# Minibinder design against a Vequintavirinae membrane lipoprotein

The target is a membrane lipoprotein from an unclassified Vequintavirinae virus, or possibly one domain of it.

Target sequence: MKKYLVALLITFSLAGCAKPEAPPAPVRVVQVKDLTPPPDIALMQPLPPKTKLEHGMTDGEILGVMRNNNIRSNTVENNAEALQQYVCNLFPDGSAGPVCKK

Starting binder: MSRKELIEVALEMLRNNAKSTRSPKRRERIERAIRLLEELGEAIESSKDPERVERKLIEVFADPGKYSLDEQVEVLEELA

Structure prediction before any mutation:
Amino acid sequence: MKKYLVALLITFSLAGCAKPEAPPAPVRVVQVKDLTPPPDIALMQPLPPKTKLEHGMTDGEILGVMRNNNIRSNTVENNAEALQQYVCNLFPDGSAGPVCKK
Amino acid sequence: MSRKELIEVALEMLRNNAKSTRSPKRRERIERAIRLLEELGEAIESSKDPERVERKLIEVFADPGKYSLDEQVEVLEELA
């Protein structure tokens, strides 16, 4: 078990303690702070632009505006929920905000 | 564009949104909006001011970033 032996040499006694036996030091798992995964890259993409209603649009153009802006708005809402959940997971005690307290 | 066509497209968009969401809470709100819009579609031509209803629906669904889903439900409740 290489990681247990390498993680701990008798160097703990270098702290000037009386000659304690080397305690079984716990294997240190790399902490989340150094390996905190970023959020899903899909959530970090630029949003598509809104399409504006403009004077003189045909009925088909108006419906196209509605469809495009609906896709965008649904993406915004889904992304916001997913990003909030990602942040809530980083602060599992609910301290990130009210949306994390269920 | 007829008011019926507007409502049918809005229903199509909401039904697609309900299918794409993974959130049960969000899906429930979308399904409420769908029911309200179905009721409105049956009543719009006999309403007091169908043109006002039509303009409000276009405003809500063409610029949905202006309205949250909860606000869209509130508008639909007022129009119905």

Every structure and binding outcome here is predicted by computation, and none has been measured.

## Round 1

The binder mutations are Met1 to Lys, Glu12 to His, Met13 to Tyr and Arg26 to Met. The calculation strongly disfavors them, so the starting design remains the parent, the best design so far.

In the parent, Met1 rests on target Asp59 and Leu63, Met13 lies against target Met66 and Asn70, and Arg26 hydrogen-bonds to target Asn74 and forms a salt bridge with Glu77. Glu12 only grazes target Arg67. The variant has no reliable pose, but methionine cannot reproduce the polar bonds of Arg26, which is one plausible cost.

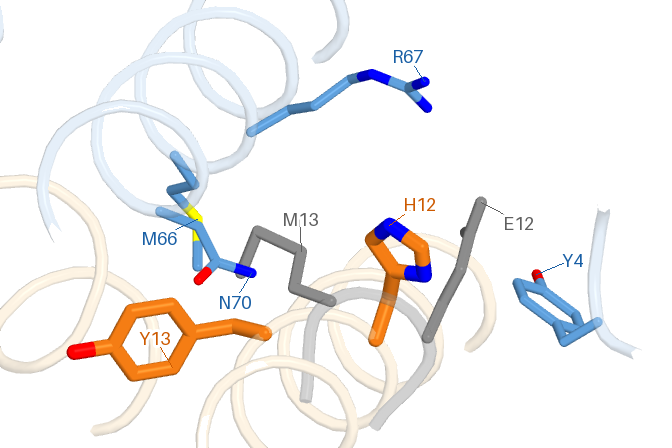
Binder Met13 to Tyr and Glu12 to His near target Met66, Arg67 and Asn70, with old side chains gray, new ones orange and target residues blue. Here and below, any dashes link polar atoms that lie close in one sampled model; the text goes by what most predictions agree on, which may be fewer bonds.

## Round 2

Ser2 to Arg, Val9 to Lys, Ala62 to Gly and Pro64 to Gly are tested together. The variant ranks far worse, and the parent stays.

Val9, on the binder's first helix, covers target Leu63. Ala62, on the third helix, meets target Leu53, and the loop residue Pro64 sits against target Asn69, Asn70 and Ser73. The new binding mode is uncertain. Lysine may put charge on a hydrophobic patch, while the glycines remove packing surface and probably loosen the backbone.

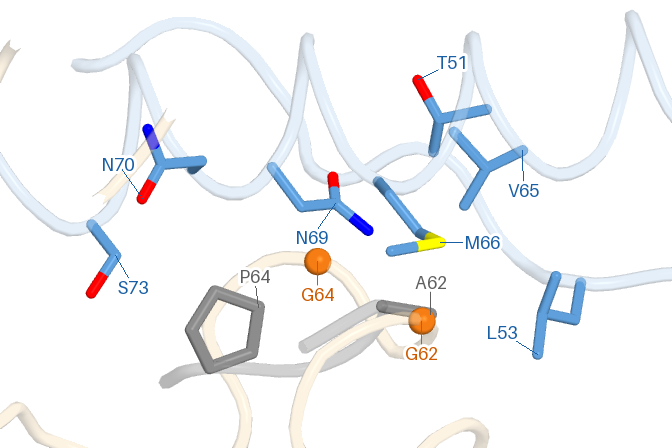
Binder Ala62 to Gly and Pro64 to Gly, overlaid on the parent's pose, near target Leu53, Asn69, Asn70 and Ser73.

## Round 3

This round combines Ser20 to Met, Arg26 to Ser, Ile58 to Arg and Pro64 to Glu. The predicted effect is negative, and none is kept.

Ser20 and Arg26 both hydrogen-bond to target Asn74 in the parent, whereas Ile58 has no stable contact. The variant cannot be placed with confidence. Losing Ser20's hydroxyl, Arg26's reach or Pro64's rigid ring could each contribute.

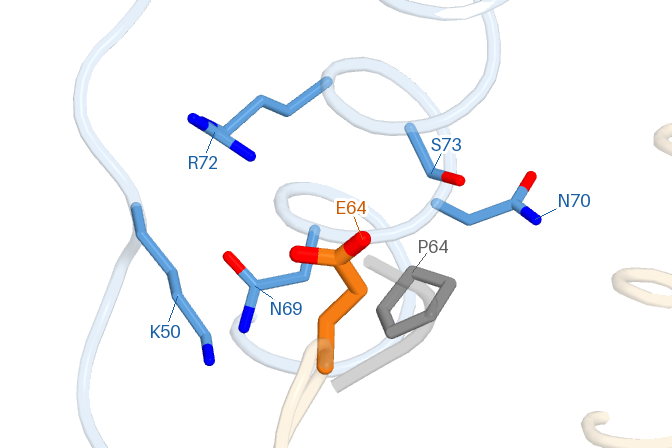
Binder Pro64 to Glu near target Asn69, Asn70, Arg72 and Ser73.

## Round 4

Glu5 to Pro, Phe61 to Met, Asp63 to Tyr and Gly65 to Thr come next. The variant ranks about level with the parent, which is retained.

Tyr63 trades a salt bridge with target Lys50 for packing on target Leu53 and a hydrogen bond to its backbone. Met61 settles against target Met66, which Phe61 only brushed. However, Pro5 loses most of Glu5's contact with target Leu63, Thr65 adds little, and the hydrogen bonds from Met1 and Arg26 disappear. The gains and losses seem to cancel.

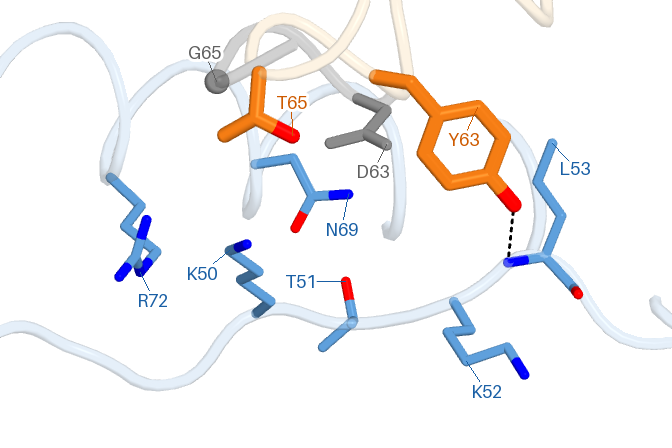
Binder Asp63 to Tyr and Gly65 to Thr near target Lys50, Leu53 and Arg72.

## Round 5

The mutations are Met1 to Ile, Ala62 to Gly, Asp63 to His and Gly65 to Gln. They are predicted to impair binding severely and are dropped.

No dependable pose emerges. Histidine cannot supply the negative charge that Asp63 offers target Lys50, and glycine again removes the methyl group facing target Leu53. Branched isoleucine may also fit target Asp59 and Leu63 less well than flexible methionine.

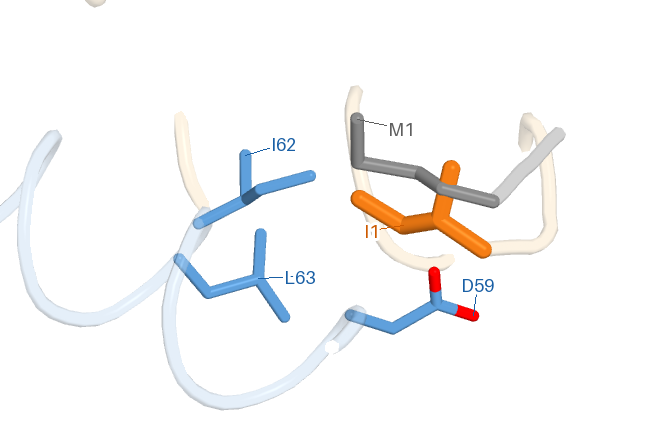
Binder Met1 to Ile near target Asp59, Ile62 and Leu63.

## Round 6

Leu6 to Val, Glu12 to Ser, Ser20 to Leu and Arg26 to Lys are introduced. A weaker binder is expected, so the parent stands.

Valine may be too short to reach target Met66 as Leu6 does, and Leu20 has no hydroxyl for target Asn74. Lysine keeps Arg26's charge but offers less versatile hydrogen bonding. Without a trustworthy pose, these remain possibilities.

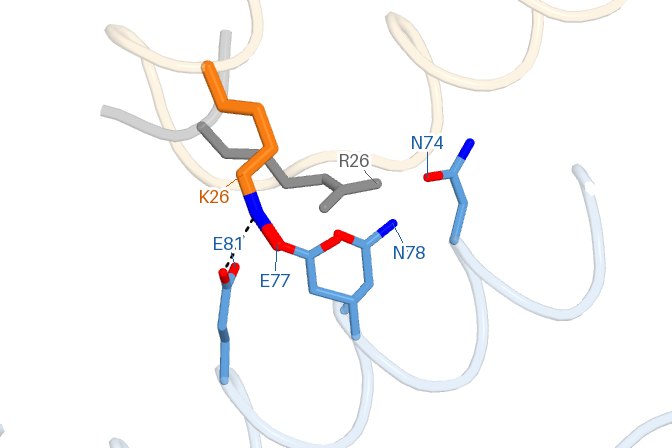
Binder Arg26 to Lys near target Asn74, Glu77, Asn78 and Glu81.

## Round 7

This variant carries Val9 to Ser, Ser23 to Ile, Arg26 to His and Phe61 to Leu. It is heavily disfavored by the calculation and is set aside.

Its position on the target is unresolved. Ser23 and Phe61 make only glancing contacts in the parent, so likelier costs are the loss of Val9's hydrophobic cover on target Leu63 and of Arg26's salt bridge with target Glu77.

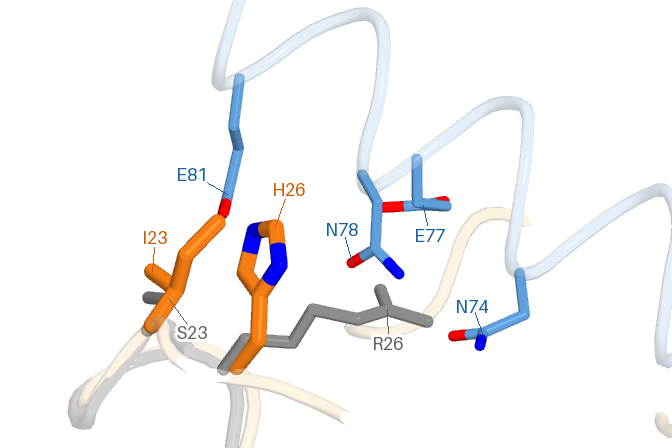
Binder Arg26 to His and Ser23 to Ile, overlaid on the parent's pose, near target Asn74, Glu77 and Glu81.

## Round 8

Arg26 to Val, Phe61 to Tyr, Ala62 to Gly and Lys66 to Ile are made together. The result ranks worse, leaving the parent in place.

Binder Lys66 has no steady contact to lose, and Phe61 only skims target Met66. The modelled pose is again unreliable, but removing Arg26's polar group and Ala62's methyl offers a plausible explanation.

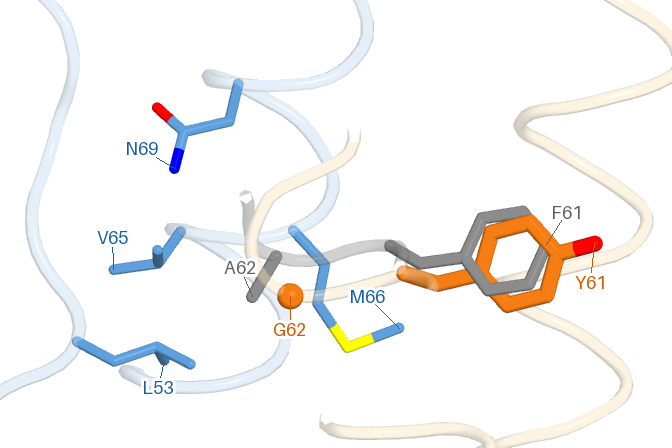
Binder Ala62 to Gly and Phe61 to Tyr near target Leu53, Met66 and Asn69.

## Round 9

The round tests Met13 to Ala, Asn16 to Met, Lys48 to Pro and Gly65 to Asp. They are predicted to improve binding greatly, and the variant becomes the parent.

Met16 reaches target Ile71, where Asn16 had no stable partner, and Asp65 forms a salt bridge with target Lys50, which glycine barely approached. Ala13 leaves target Met66 but lies against Asn70 and Ile71. Binder Phe61 now packs against target Met66, and Thr21 takes over from Ser20 in bonding to target Asn74. Pro48 makes no lasting contact. The added hydrophobic contact and charge pair probably help, though no mutation is tested alone.

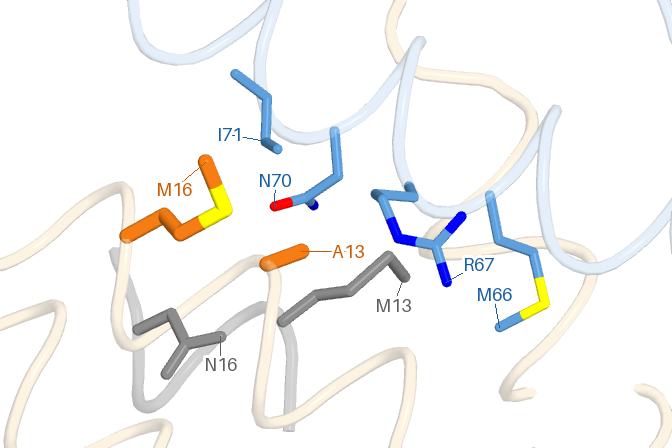
Binder Met13 to Ala and Asn16 to Met near target Met66, Asn70 and Ile71.

## Round 10

Arg26 to Asn, Ile58 to Thr, Phe61 to Ile and Asp65 to Gly follow. The predicted effect is strongly negative, so the round 9 design is kept.

In this parent, Ile58 and Phe61 both lean on target Met66. The variant yields no credible pose. It shrinks both of those side chains and removes the charges that pair with target Glu77 and Lys50, so several anchors probably weaken at once.

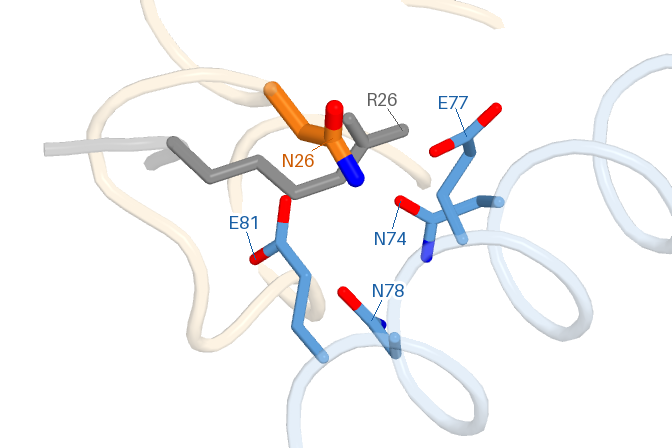
Binder Arg26 to Asn near target Asn74, Glu77, Asn78 and Glu81.

## Round 11

The mutations are Asn17 to Gly, Ser23 to Asn, Ile30 to Gln and Phe61 to Asn. This set ranks far below the parent and is discarded.

Gly17 loses the hydrogen bond to target Asn70 and the packing on Ile71, while Asn61 only grazes target Met66 and Asn70, which the phenyl ring covered. Positions 23 and 30 stay marginal. Binder Ser20 gains a hydrogen bond to target Asn78, but Thr21 loses its bond to Asn74. Reduced packing at 17 and 61 may explain the drop, and glycine could also destabilize the first helix.

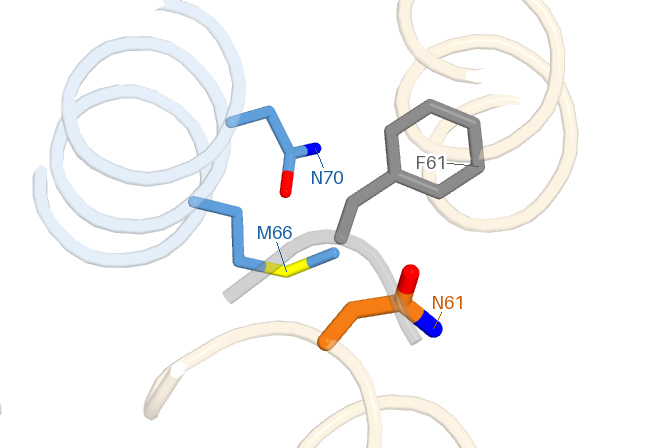
Binder Phe61 to Asn near target Met66 and Asn70.

## Round 12

Asn17 to Ile, Ser23 to Asp, Ile30 to Ala and Glu74 to Ala are combined. The variant is expected to be a stronger binder and takes over as parent.

The mutated residues' own contacts do not explain this. Ile17 gives up the hydrogen bond to target Asn70 and only brushes Asn74, Asp23 sits near the like-charged target Glu81, and binder Ala30 and Ala74 have no steady partners. The benefit may be indirect: Val9 now meets target Met66, and Ser20 bonds to target Asn74 and Asn78, although Thr21 and Arg22 lose some contacts.

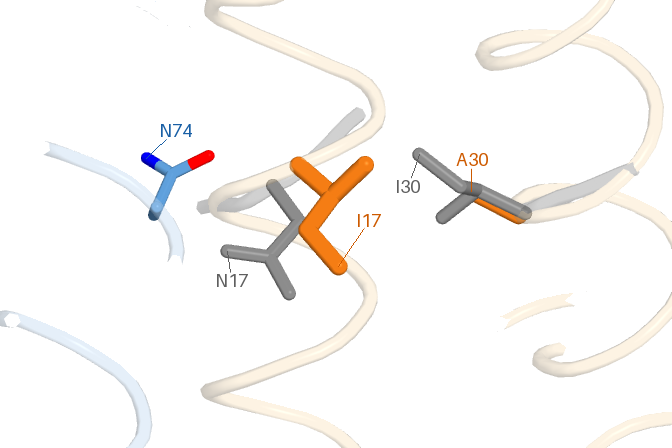
Binder Asn17 to Ile and Ile30 to Ala near target Asn74, with the old binder overlaid on the new pose.

## Round 13

This round makes Glu5 to Val, Ala13 to Ile, Ser20 to Ala and Arg26 to Thr. The calculation disfavors it by a wide margin, and the parent is unchanged.

Ile13 adds contact with target Met66, but Val5 slips away from target Leu63. Ala20 cannot hydrogen-bond to target Asn74 or Asn78, and Thr26 no longer reaches target Glu77. Binder Thr21 and Arg22 also lose their bonds to target Glu81. The loss of this polar network probably outweighs the extra packing.

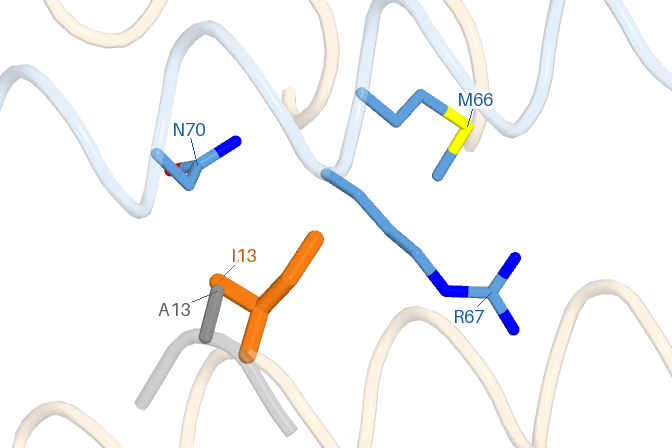
Binder Ala13 to Ile near target Met66, Arg67 and Asn70.

## Round 14

Ser2 to Asp, Ala13 to Met, Glu54 to Gln and Glu71 to Asp are tested. The predicted effect is positive, and all four pass into the new parent.

Met13 keeps alanine's contact with target Asn70 and extends to Arg67. Alongside it, Met1 gains target Ile62, Ile17 packs against target Asn74, and Arg26 hydrogen-bonds to that same asparagine. Asp2 just grazes target Asp59, and Gln54 and Asp71 have no stable contacts. Met13 may contribute, but round 9 ranked better while removing it, so its value probably depends on its neighbors.

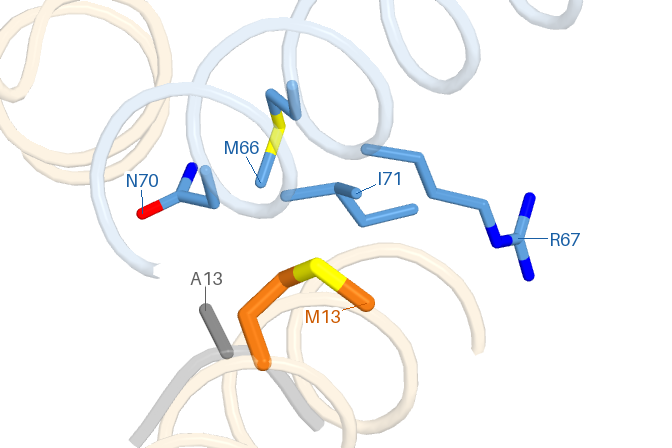
Binder Ala13 to Met near target Met66, Arg67, Asn70 and Ile71.

## Round 15

The variant has Glu12 to Gln, Met13 to Pro, Met16 to Gln and Arg22 to Gln. It is expected to be a much weaker binder and is not carried forward.

The binder shifts on the target. Gln12 exchanges a salt bridge with target Arg67 for a hydrogen bond to Asn70, and Pro13 retains only Asn70. Gln16 leaves target Ile71, while Gln22 lets go of target Glu81 and Ala82. Proline may distort the first helix, and a new salt bridge from Glu5 to target Arg67 apparently does not compensate.

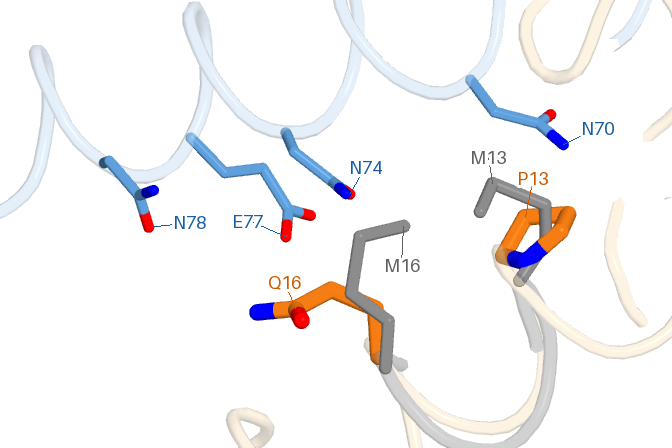
Binder Met13 to Pro and Met16 to Gln near target Asn70, Asn74 and Glu77, with the old binder overlaid on the new pose.

## Round 16

Leu6 to Trp, Met13 to Glu, Ser20 to Leu and Asp23 to Thr are applied. The variant ranks far worse, so the parent holds.

The prediction settles on no clear pose. Tryptophan may crowd target Met66, glutamate puts charge where Met13 packs against target Arg67 and Asn70, and Leu20 forfeits the bonds to target Asn74 and Asn78. Any relief from removing Asp23's charge near target Glu81 seems insufficient.

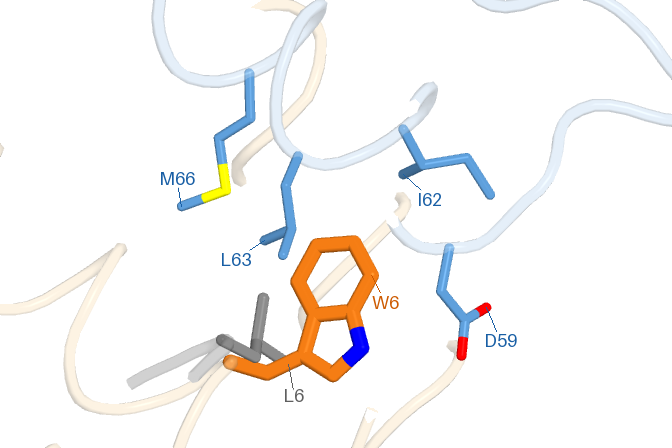
Binder Leu6 to Trp near target Asp59, Ile62, Leu63 and Met66.

## The best design and what the target favors

The round 14 design is the best overall, ranking far above the start with a confidently predicted interface. It accumulates rounds 9, 12 and 14, with position 13 returning to methionine.

Final binder: MDRKELIEVALEMLRMIAKSTRDPKRRERAERAIRLLEELGEAIESSPDPERVQRKLIEVFADPDKYSLDDQVAVLEELA

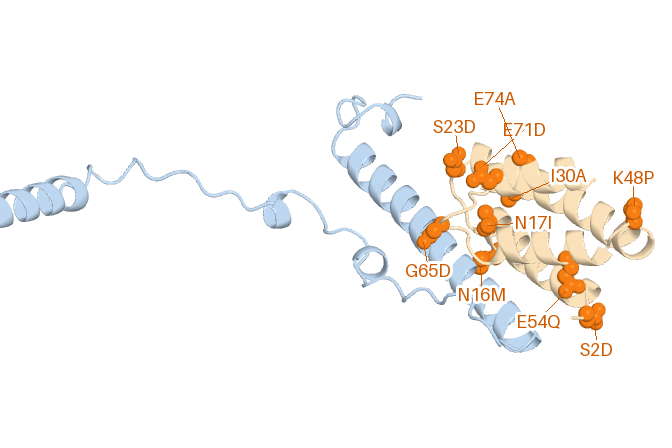
The final complex, with the target pale blue, the binder pale orange and side chains that differ from the start as orange spheres.

Because mutations always came in groups, the preferences at single positions are inferences. The predictions favor a nonpolar stripe of binder Met1, Leu6, Val9, Met13 and Met16 along target Ile62, Leu63, Met66, Arg67 and Ile71, with Glu12 pairing with that arginine. Position 13 also accommodates alanine.

Farther along the target helix, they favor polar partners: a small hydroxyl at binder Ser20 for target Asn74 and Asn78, Thr21 and Arg22 against target Glu81, and a long, positive Arg26 spanning all three. Every variant that replaces Ser20 or Arg26 ranks worse.

On the binder's third helix and the following loop, the predictions favor Ile58 against target Ile62, a large hydrophobic residue at 61, Ala62 against target Leu53 and Pro64 against target Asn69, Asn70 and Ser73. An acidic residue at 65 suits target Lys50 and Arg72.

The changes to avoid, on these predictions, are glycine at binder positions 17, 62 or 64, proline at 13, polar replacements at 9, 16 or 61, and any substitution that strips the hydrogen-bonding groups from 20 and 26.